# Fitting a nanobody to a Neisseria beta-barrel

A binder for this site has to cover greasy side chains on a beta-sheet while also accommodating the charged and polar groups around them. Burying the former usually pays, but burying the latter without a partner carries a cost. The target is a Neisseria protein containing a transferrin-binding protein B C-lobe/N-lobe beta-barrel domain, and the binder is a 115-residue nanobody.

Target sequence: MVSKNFSHNTAKYTAPSGNMNTSVTVDGRTIDLSKANEAFRFKEEIAAAEGNISTRQTLLSGRKYSHVRFGGQGMGVVDANYRPTHYHDTFAIGNITPLNGADAMPTSGKATYIGDAVVGTAGVLLSSQSKFNVDFGAKTIKGYIDTAYEIPLSGKIVGASFSGDQDGVTMKGNFFGPKAAELGGVFSAEHRNSSYQGAFGAKKQ

Starting nanobody: QVQLVESGGALVQPGGSLRLSCAASGFTGLPGFMRWYRQAPGKEREWVAGMIPIDGSTSYEDSVKGRFTISRDDARNTVYLQMNSLKPEDTAVYYCNVADGDDYWGQGTQVTVSS

Modelled complex:
Amino acid sequence: MVSKNFSHNTAKYTAPSGNMNTSVTVDGRTIDLSKANEAFRFKEEIAAAEGNISTRQTLLSGRKYSHVRFGGQGMGVVDANYRPTHYHDTFAIGNITPLNGADAMPTSGKATYIGDAVVGTAGVLLSSQSKFNVDFGAKTIKGYIDTAYEIPLSGKIVGASFSGDQDGVTMKGNFFGPKAAELGGVFSAEHRNSSYQGAFGAKKQ
Amino acid sequence: QVQLVESGGALVQPGGSLRLSCAASGFTGLPGFMRWYRQAPGKEREWVAGMIPIDGSTSYEDSVKGRFTISRDDARNTVYLQMNSLKPEDTAVYYCNVADGDDYWGQGTQVTVSS
Repeated sequence: MVSKNFSHNTAKYTAPSGNMNTSVTVDGRTIDLSKANEAFRFKEEIAAAEGNISTRQTLLSGRKYSHVRFGGQGMGVVDANYRPTHYHDTFAIGNITPLNGADAMPTSGKATYIGDAVVGTAGVLLSSQSKFNVDFGAKTIKGYIDTAYEIPLSGKIVGASFSGDQDGVTMKGNFFGPKAAELGGVFSAEHRNSSYQGAFGAKKQ
Repeated sequence: QVQLVESGGALVQPGGSLRLSCAASGFTGLPGFMRWYRQAPGKEREWVAGMIPIDGSTSYEDSVKGRFTISRDDARNTVYLQMNSLKPEDTAVYYCNVADGDDYWGQGTQVTVSS
């Protein structure tokens, strides 16, 4: 599950391919995940300028999360008219909670999830915090990403997936691990003259 | 070592103005999120204003919108909160907060709005 922005003109959800321990491919670009667990919360890498790419940054969830890998890649690019543009590739992948068996999605009860987020703006990725309240009986998820303000997220659960589209904020995600131990996803939010794309992950409390 | 030190809190009359400052040190780059919170006696700490330095965007809690302005001085690594048209309900300890992967908090500065 992915979100992409190019000069604030286009953001889209795509199906990523890959493995949470090795690599993920987002819209034809591959991000190396093999060193993510060297850090507890986030592993960051920043690359020097190369060709028409003026900046490149990755920010990846670390060993704090057992069942989901989330994060992204931010890039600054100079186009043919010498105008700077930027990209945010964000993702959340991992071991999706099964619908059957001992490890299946809960069908009743409520849970609080506390976690982290990656927020992309101006070709740069910023680390942040996330919190969610999930009602498995009502099949609702509500939460926020804690940036300069709390970006509200609200959605519905279908199987081990969730999605939402409310007040200029969209999200898509999954529950990961046994009995929805973790959750993660991607979001897009409009704020004044800026558009943000990000990823989040959180652990059941 | 990261440190945040607030200053500028005072006793003022309703309708008055104050400018709070938050001097930041120990950061090796541009902070991710800069915020002001406040806490009135017996209440939980509440968000007042925030900004994202890299793109210059700002956000405000509804009750202060139009009266308060958050800003930053790049040269001095200092965050400001300009508070105009102050009301008694603005009485609180004001805290500077910087989020850059981890949360960093200042010690707070007291603002009292009273006749």

Residues are numbered sequentially along each chain, without an antibody numbering scheme. All structures and outcomes here are computed, with each verdict resting on a score for the modelled interface and none on an experiment. Every variant is built on the current lead and compared with it, beginning with the starting nanobody. Edited positions always belong to the binder.

## Charges and backbone contacts

The first edit is Arg35 to Tyr, in CDR1. The arginine forms a salt bridge with target Asp146, hydrogen-bonds to the backbone of Thr147 and rests against Ala148. Predicted affinity decreases sharply, and the variant has no reliable modelled pose. Tyrosine cannot supply the positive charge, and its rigid ring is probably a poor substitute for arginine's flexible reach.

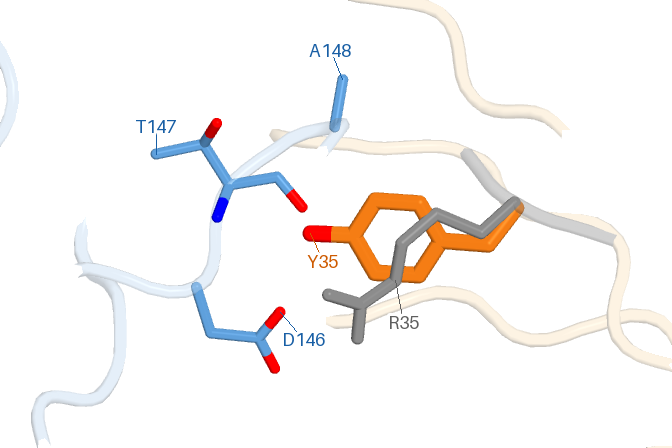
Arg35 to Tyr is overlaid on the earlier pose near target Asp146, Thr147 and Ala148, with the old side chain gray, the new one orange and the target blue. Dashes in these pictures mark polar contacts in a single prediction; only those that persist from model to model count as bonds in the text.

In CDR3, Gly101 to Pro replaces a residue whose backbone hydrogen-bonds to target Arg41 and Ser127. This variant is expected to be a much weaker binder, and its placement is uncertain. Proline restricts the backbone and has no amide hydrogen, either of which could upset those bonds.

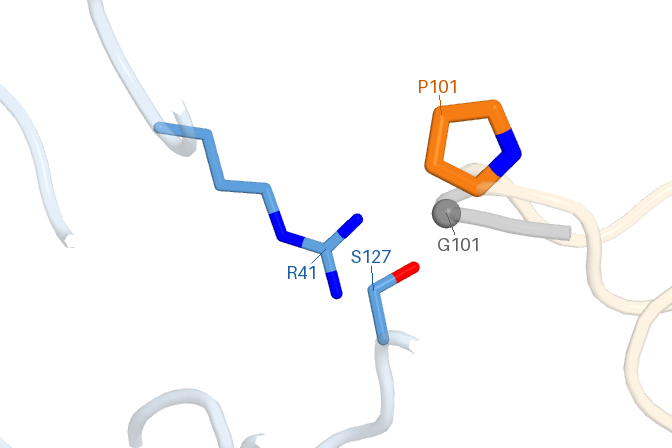
Gly101 to Pro is overlaid on the earlier pose beside target Arg41 and Ser127.

Thr58 to Trp enlarges a CDR2 residue that only grazes target His191 and Arg192. The result is a predicted loss. The indole does lie against Arg192, but that contact apparently fails to repay the cost of accommodating so large a ring.

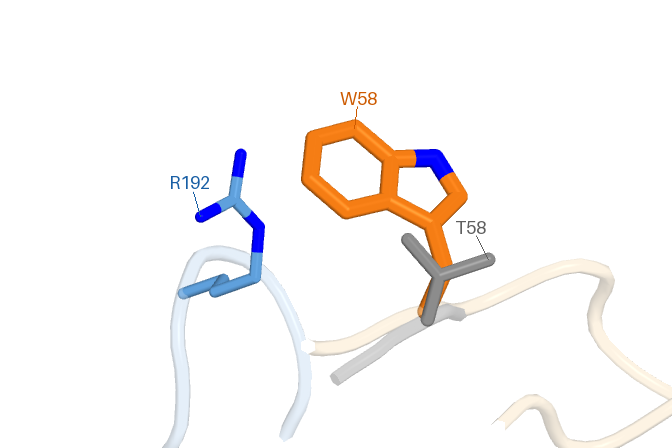
Thr58 to Trp is shown with target Arg192.

Asp100 to Ala removes a CDR3 carboxylate from a residue that just brushes target Ser127. The variant is far inferior by the score, with no trustworthy pose. So slight a contact does not explain this, though the aspartate may help shape its own loop.

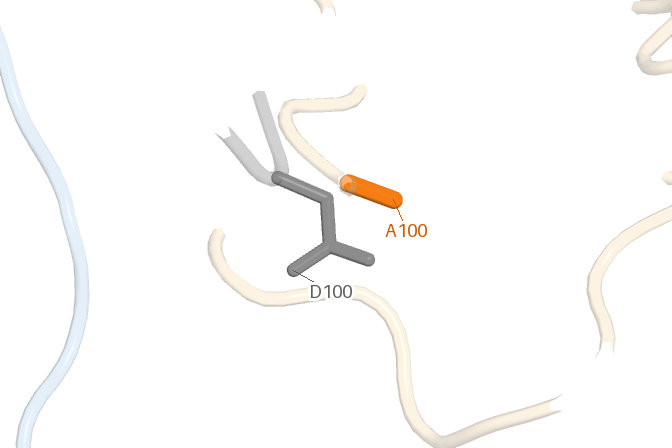
Asp100 to Ala is overlaid on the earlier pose, with no target residue near enough to draw.

## CDR2 and the face of the sheet

Ile52 to Val and Ile54 to Glu come together. Ile52 sits against target Ala148 and Tyr196, and Ile54 against Val124. The pair is predicted to impair binding severely, and no dependable complex emerges. Putting a charge beside a valine is a plausible cause, but the shortened side chain at 52 could also contribute.

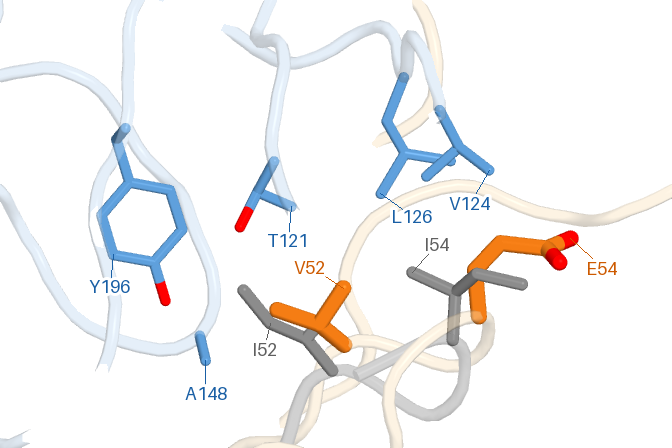
Ile52 to Val and Ile54 to Glu are shown with target Thr121, Val124, Leu126, Ala148 and Tyr196.

Another pair combines Ile52 to Thr, at the same contact with target Ala148 and Tyr196, and Asp103 to Asn, where the CDR3 aspartate lightly touches target Gln129. Predicted affinity increases, and this variant becomes the current lead.

Thr52 nestles against target Thr121 and Tyr196 and hydrogen-bonds to the tyrosine, while Asn103 hydrogen-bonds to target Gln129 and Asp146. Threonine keeps isoleucine's branched shape but adds a hydroxyl, and asparagine removes a negative charge near Asp146. Either could account for the gain.

The neighbors adjust too. Binder Phe33, Trp47 and Pro53 gain contacts with target Tyr196, Arg192 and Leu126, respectively. Trp47 stops packing against target Ala148, and the binder gives up the hydrogen bonds from its Ser57 to Tyr196 and its Gly101 to Ser127.

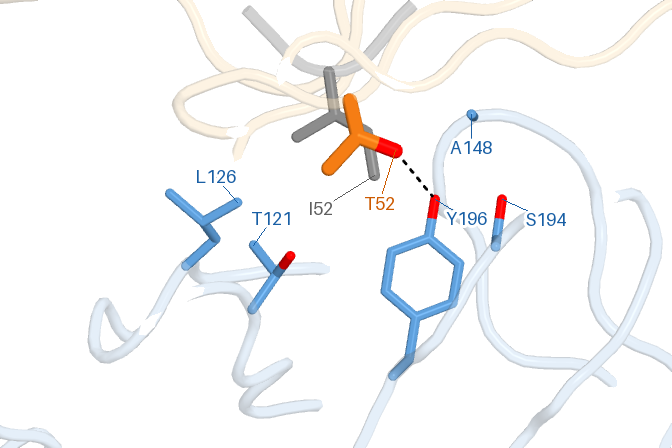
Ile52 to Thr is shown among target Thr121, Leu126, Ala148, Ser194 and Tyr196.

## CDR1 and CDR3 along the strands

Pro31 to Phe alters a CDR1 position with no consistent target contact. Predicted affinity is essentially unchanged, so the current lead stays. The phenylalanine finds no steady partner either. Some contacts elsewhere fade, including the hydrogen bond from binder Asn103 to target Asp146, without an evident penalty.

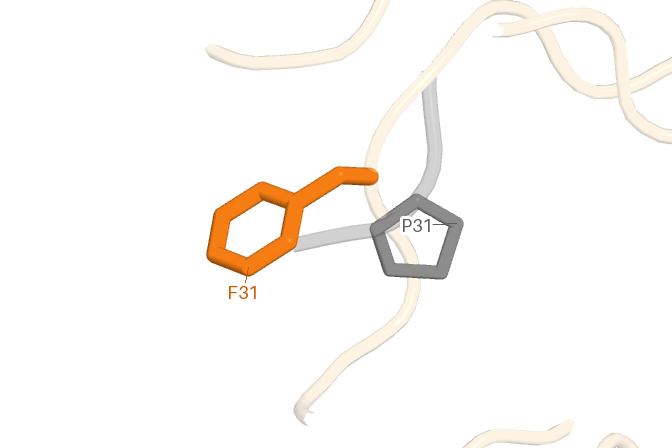
Pro31 to Phe is shown, with no target residue near enough to draw.

Ala99 to Lys lengthens a CDR3 residue that only skims target Ser127 and Asp146. This variant is superior by the score and takes over as the current lead. Lys99 lies along target Asp146, forms a salt bridge with it and hydrogen-bonds to Gln129. The likely benefit is a flexible, positive side chain that reaches an acid the alanine could not pair with. Binder Asn103 loses its bond to Asp146, while framework Asp62 gains a salt bridge with target Arg192.

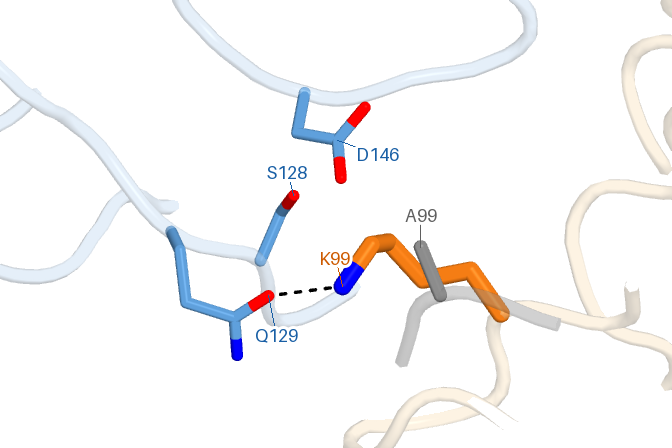
Ala99 to Lys is shown with target Ser128, Gln129 and Asp146.

Pro31 to Phe now returns on this lead, where the proline makes glancing contact with target Leu126. The score is again about level, and the edit is not kept. The ring still makes no lasting contact, suggesting that this position contributes little to the interface.

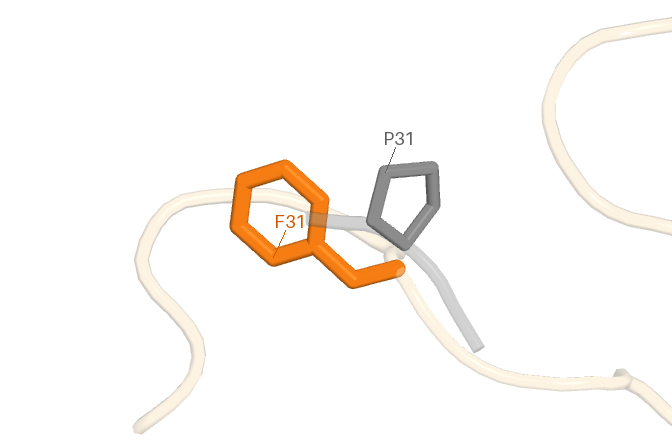
Pro31 to Phe is shown on the Lys99 design, with no target residue near enough to draw.

Thr52 to Ile and Lys99 to Ala restore two starting residues while leaving Asn103. In the current lead, Thr52 engages target Thr121 and Tyr196, and Lys99 engages Gln129 and Asp146. A large predicted loss follows.

Ile52 returns to target Ala148 and Tyr196, and Ala99 has no stable contact. The contacts that binder Phe33, Trp47 and Pro53 had gained disappear even though Asn103 remains and bonds to target Gln129. That suggests Thr52 helps seat its neighbors, although its share of the loss cannot be separated from the lysine's.

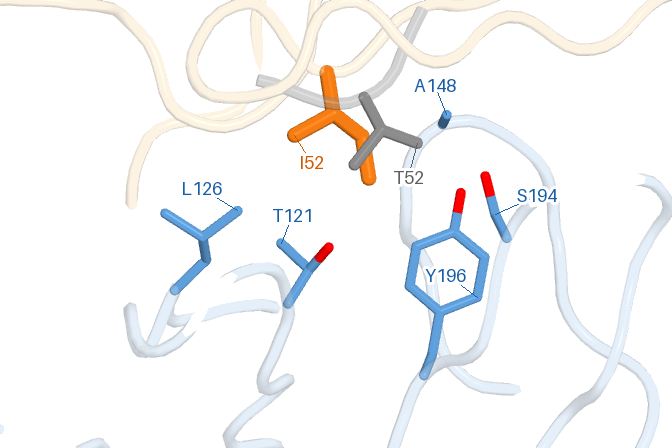
Thr52 to Ile is shown among target Thr121, Leu126, Ala148, Ser194 and Tyr196.

## Around the Arg192 loop

Gly50 to Ser and Ser59 to Glu both fall in CDR2. Gly50 grazes target Ala148. Ser59 fits against target Tyr149 and Arg192, hydrogen-bonding to the Arg192 backbone and to Ser194. Predicted affinity drops steeply, and the pose is unresolved. Both edits add bulk, so crowding at either position is possible, and a nearby arginine evidently does not guarantee a home for glutamate.

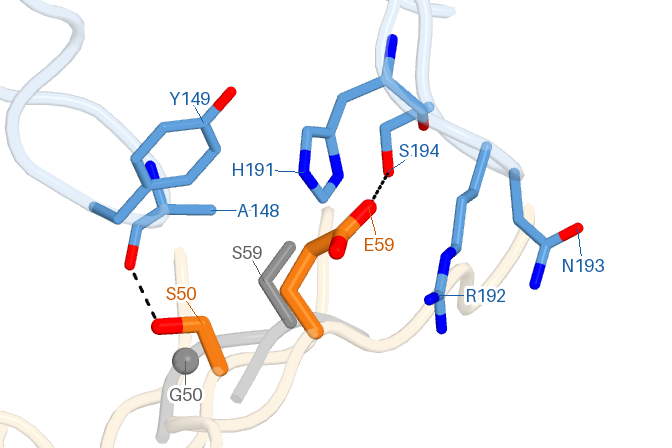
Gly50 to Ser and Ser59 to Glu are shown with target Ala148, Tyr149, His191, Arg192, Asn193 and Ser194.

Ser59 to Gly, on its own, removes the side chain lodged between target Tyr149, Arg192 and Ser194. A far weaker binder is expected. Gly59 keeps only a faint contact with target His191, and binder Trp47 and Tyr60 lose their hold on Arg192. New contacts elsewhere, including binder Asp55 to target Ser194, do not compensate. The small hydroxyl side chain seems to anchor this whole stretch.

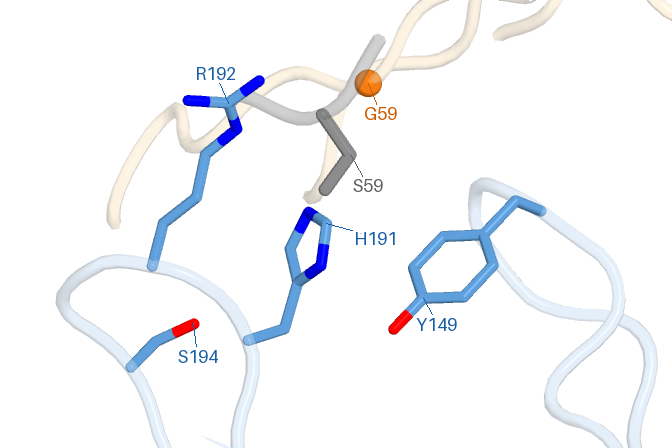
Ser59 to Gly is shown with target Tyr149, His191, Arg192 and Ser194.

Next door, Thr58 to Leu changes a residue whose backbone now hydrogen-bonds to target Asn193. There is no appreciable predicted change, and the lead keeps threonine. Leu58 makes the same backbone bond, which probably explains the tolerance. The earlier tryptophan, tried on a different lead, suggests that this tolerance has limits.

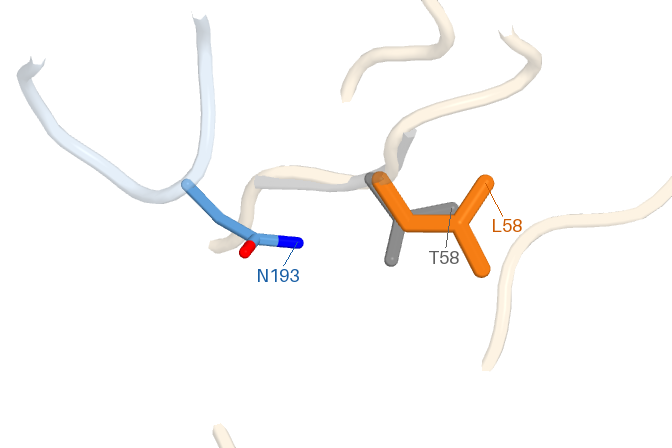
Thr58 to Leu is shown beside target Asn193.

## The hydrophobic patch and its rim

Phe33 to Leu changes the CDR1 ring that touches target Val119, Leu126, Thr147, Ala148 and Tyr196. The edit is predicted to impair binding greatly, leaving no credible pose. Leucine is hydrophobic too, but probably cannot span the surface that a broad, flat ring covers.

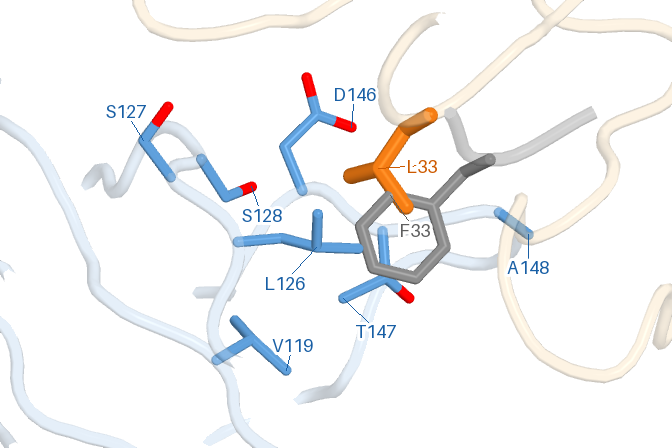
Phe33 to Leu is shown with target Val119, Leu126, Ser127, Ser128, Asp146, Thr147 and Ala148.

Phe33 to Ile changes that same ring, this time alongside Asp55 to Leu, whose CDR2 aspartate now only brushes target Thr121 and Ala122. The variant scores far below the current lead and cannot be placed with confidence. Given the Leu33 result, losing the ring may be explanation enough, though the effect of Leu55 remains unknown.

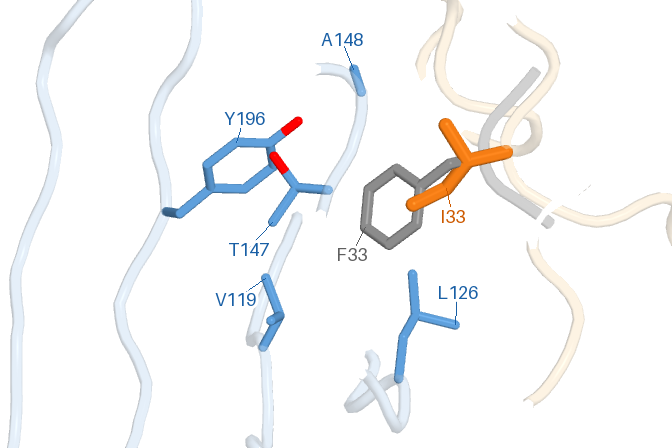
Phe33 to Ile is overlaid on the earlier pose with target Val119, Leu126, Thr147, Ala148 and Tyr196.

Gly50 to Ala is paired with Ile54 to Arg. The glycine lies just within reach of target Ala148, and the isoleucine leans on Ala122 and Val124. This brings a heavy predicted loss and no settled binding mode. Arginine may suit those nonpolar neighbors poorly, or the methyl group at 50 may be too much to fit.

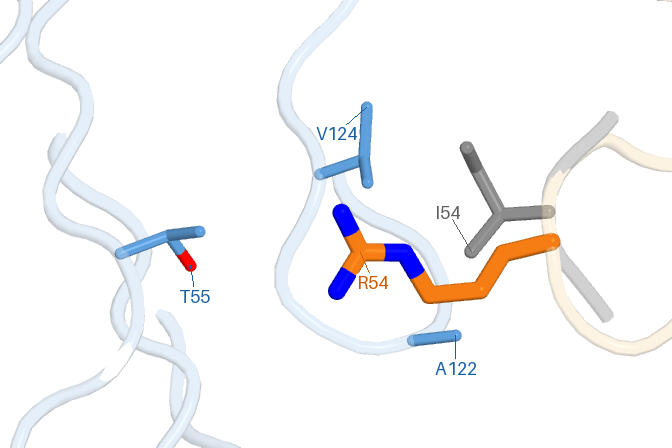
Ile54 to Arg is shown near target Thr55, Ala122 and Val124.

Gly50 to Ile changes the glycine beside target Ala148 and nothing else. Predicted affinity falls a long way, again without a reliable pose. Every variant with a side chain here fares badly, which suggests a lack of room or a need for glycine's backbone freedom. Only isoleucine, however, is tested alone.

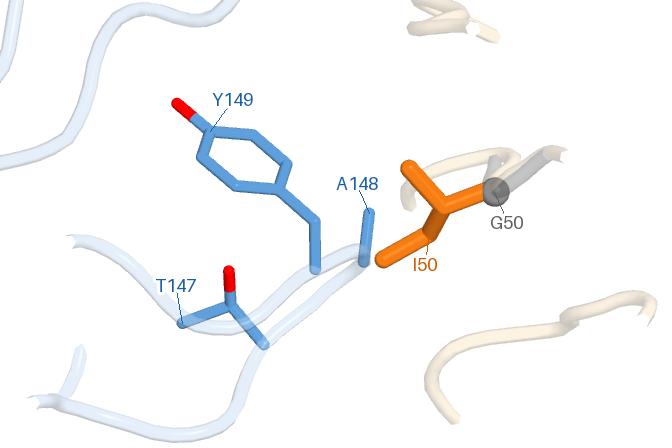
Gly50 to Ile is overlaid on the earlier pose near target Thr147, Ala148 and Tyr149.

Pro53 to Thr replaces a CDR2 ring that rests on target Leu126. The variant is inferior by the score. Thr53 has no persistent target contact, binder Phe33 loses touch with target Tyr196, and binder Thr52 with target Thr121. Proline probably provides both a nonpolar surface and a loop shape that positions its neighbors.

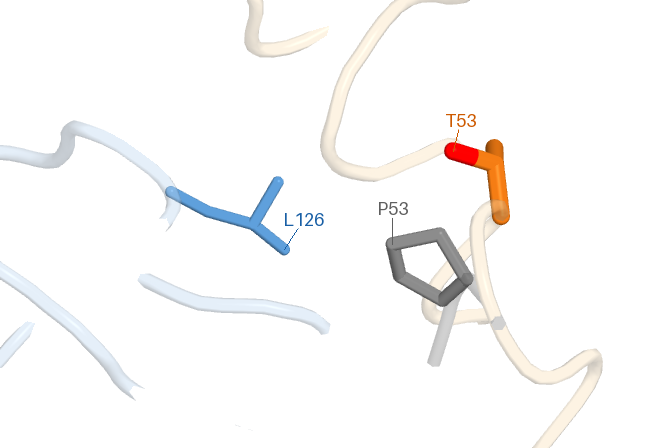
Pro53 to Thr is shown beside target Leu126.

## What this target wants

The best design overall carries Ile52 to Thr, Ala99 to Lys and Asp103 to Asn. It is expected to be a much stronger binder than the starting nanobody, though its modelled interface is only moderately confident.

Final nanobody: QVQLVESGGALVQPGGSLRLSCAASGFTGLPGFMRWYRQAPGKEREWVAGMTPIDGSTSYEDSVKGRFTISRDDARNTVYLQMNSLKPEDTAVYYCNVKDGDNYWGQGTQVTVSS

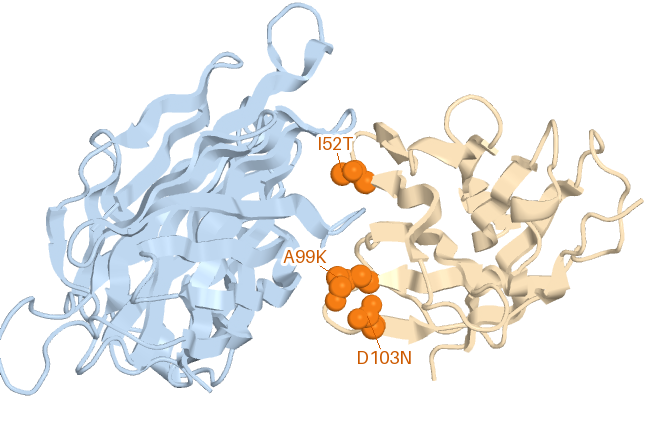
The final complex shows the target in pale blue and the binder in pale orange, with side chains that differ from the start as orange spheres.

Over the target's hydrophobic patch of Val119, Leu126 and Tyr196, the predictions favor an aromatic ring at binder position 33, with proline at 53 beside it. They also support a small hydroxyl-bearing residue at 52 and a nonpolar one at 54, although neither is tested alone. Around target Asp146 they favor positive charge from binder Arg35 and Lys99, with neutral Asn103 carried along but unproven. At the target's Arg192 loop they favor binder Ser59, accompanied in the model by Trp47, Asp62 and backbone bonds from positions 58 and 60.

The predictions argue against giving up the binder's Phe33 ring or Arg35 charge, adding bulk at Gly50, putting proline at 101, or trimming Ser59 or Asp100. Position 31 accepts phenylalanine and 58 accepts leucine without a predicted gain, while tryptophan at 58 is disfavored. Light contact is a poor guide to which residues can change, since Gly50 and Asp100 hardly meet the target, yet editing either brings a large predicted loss.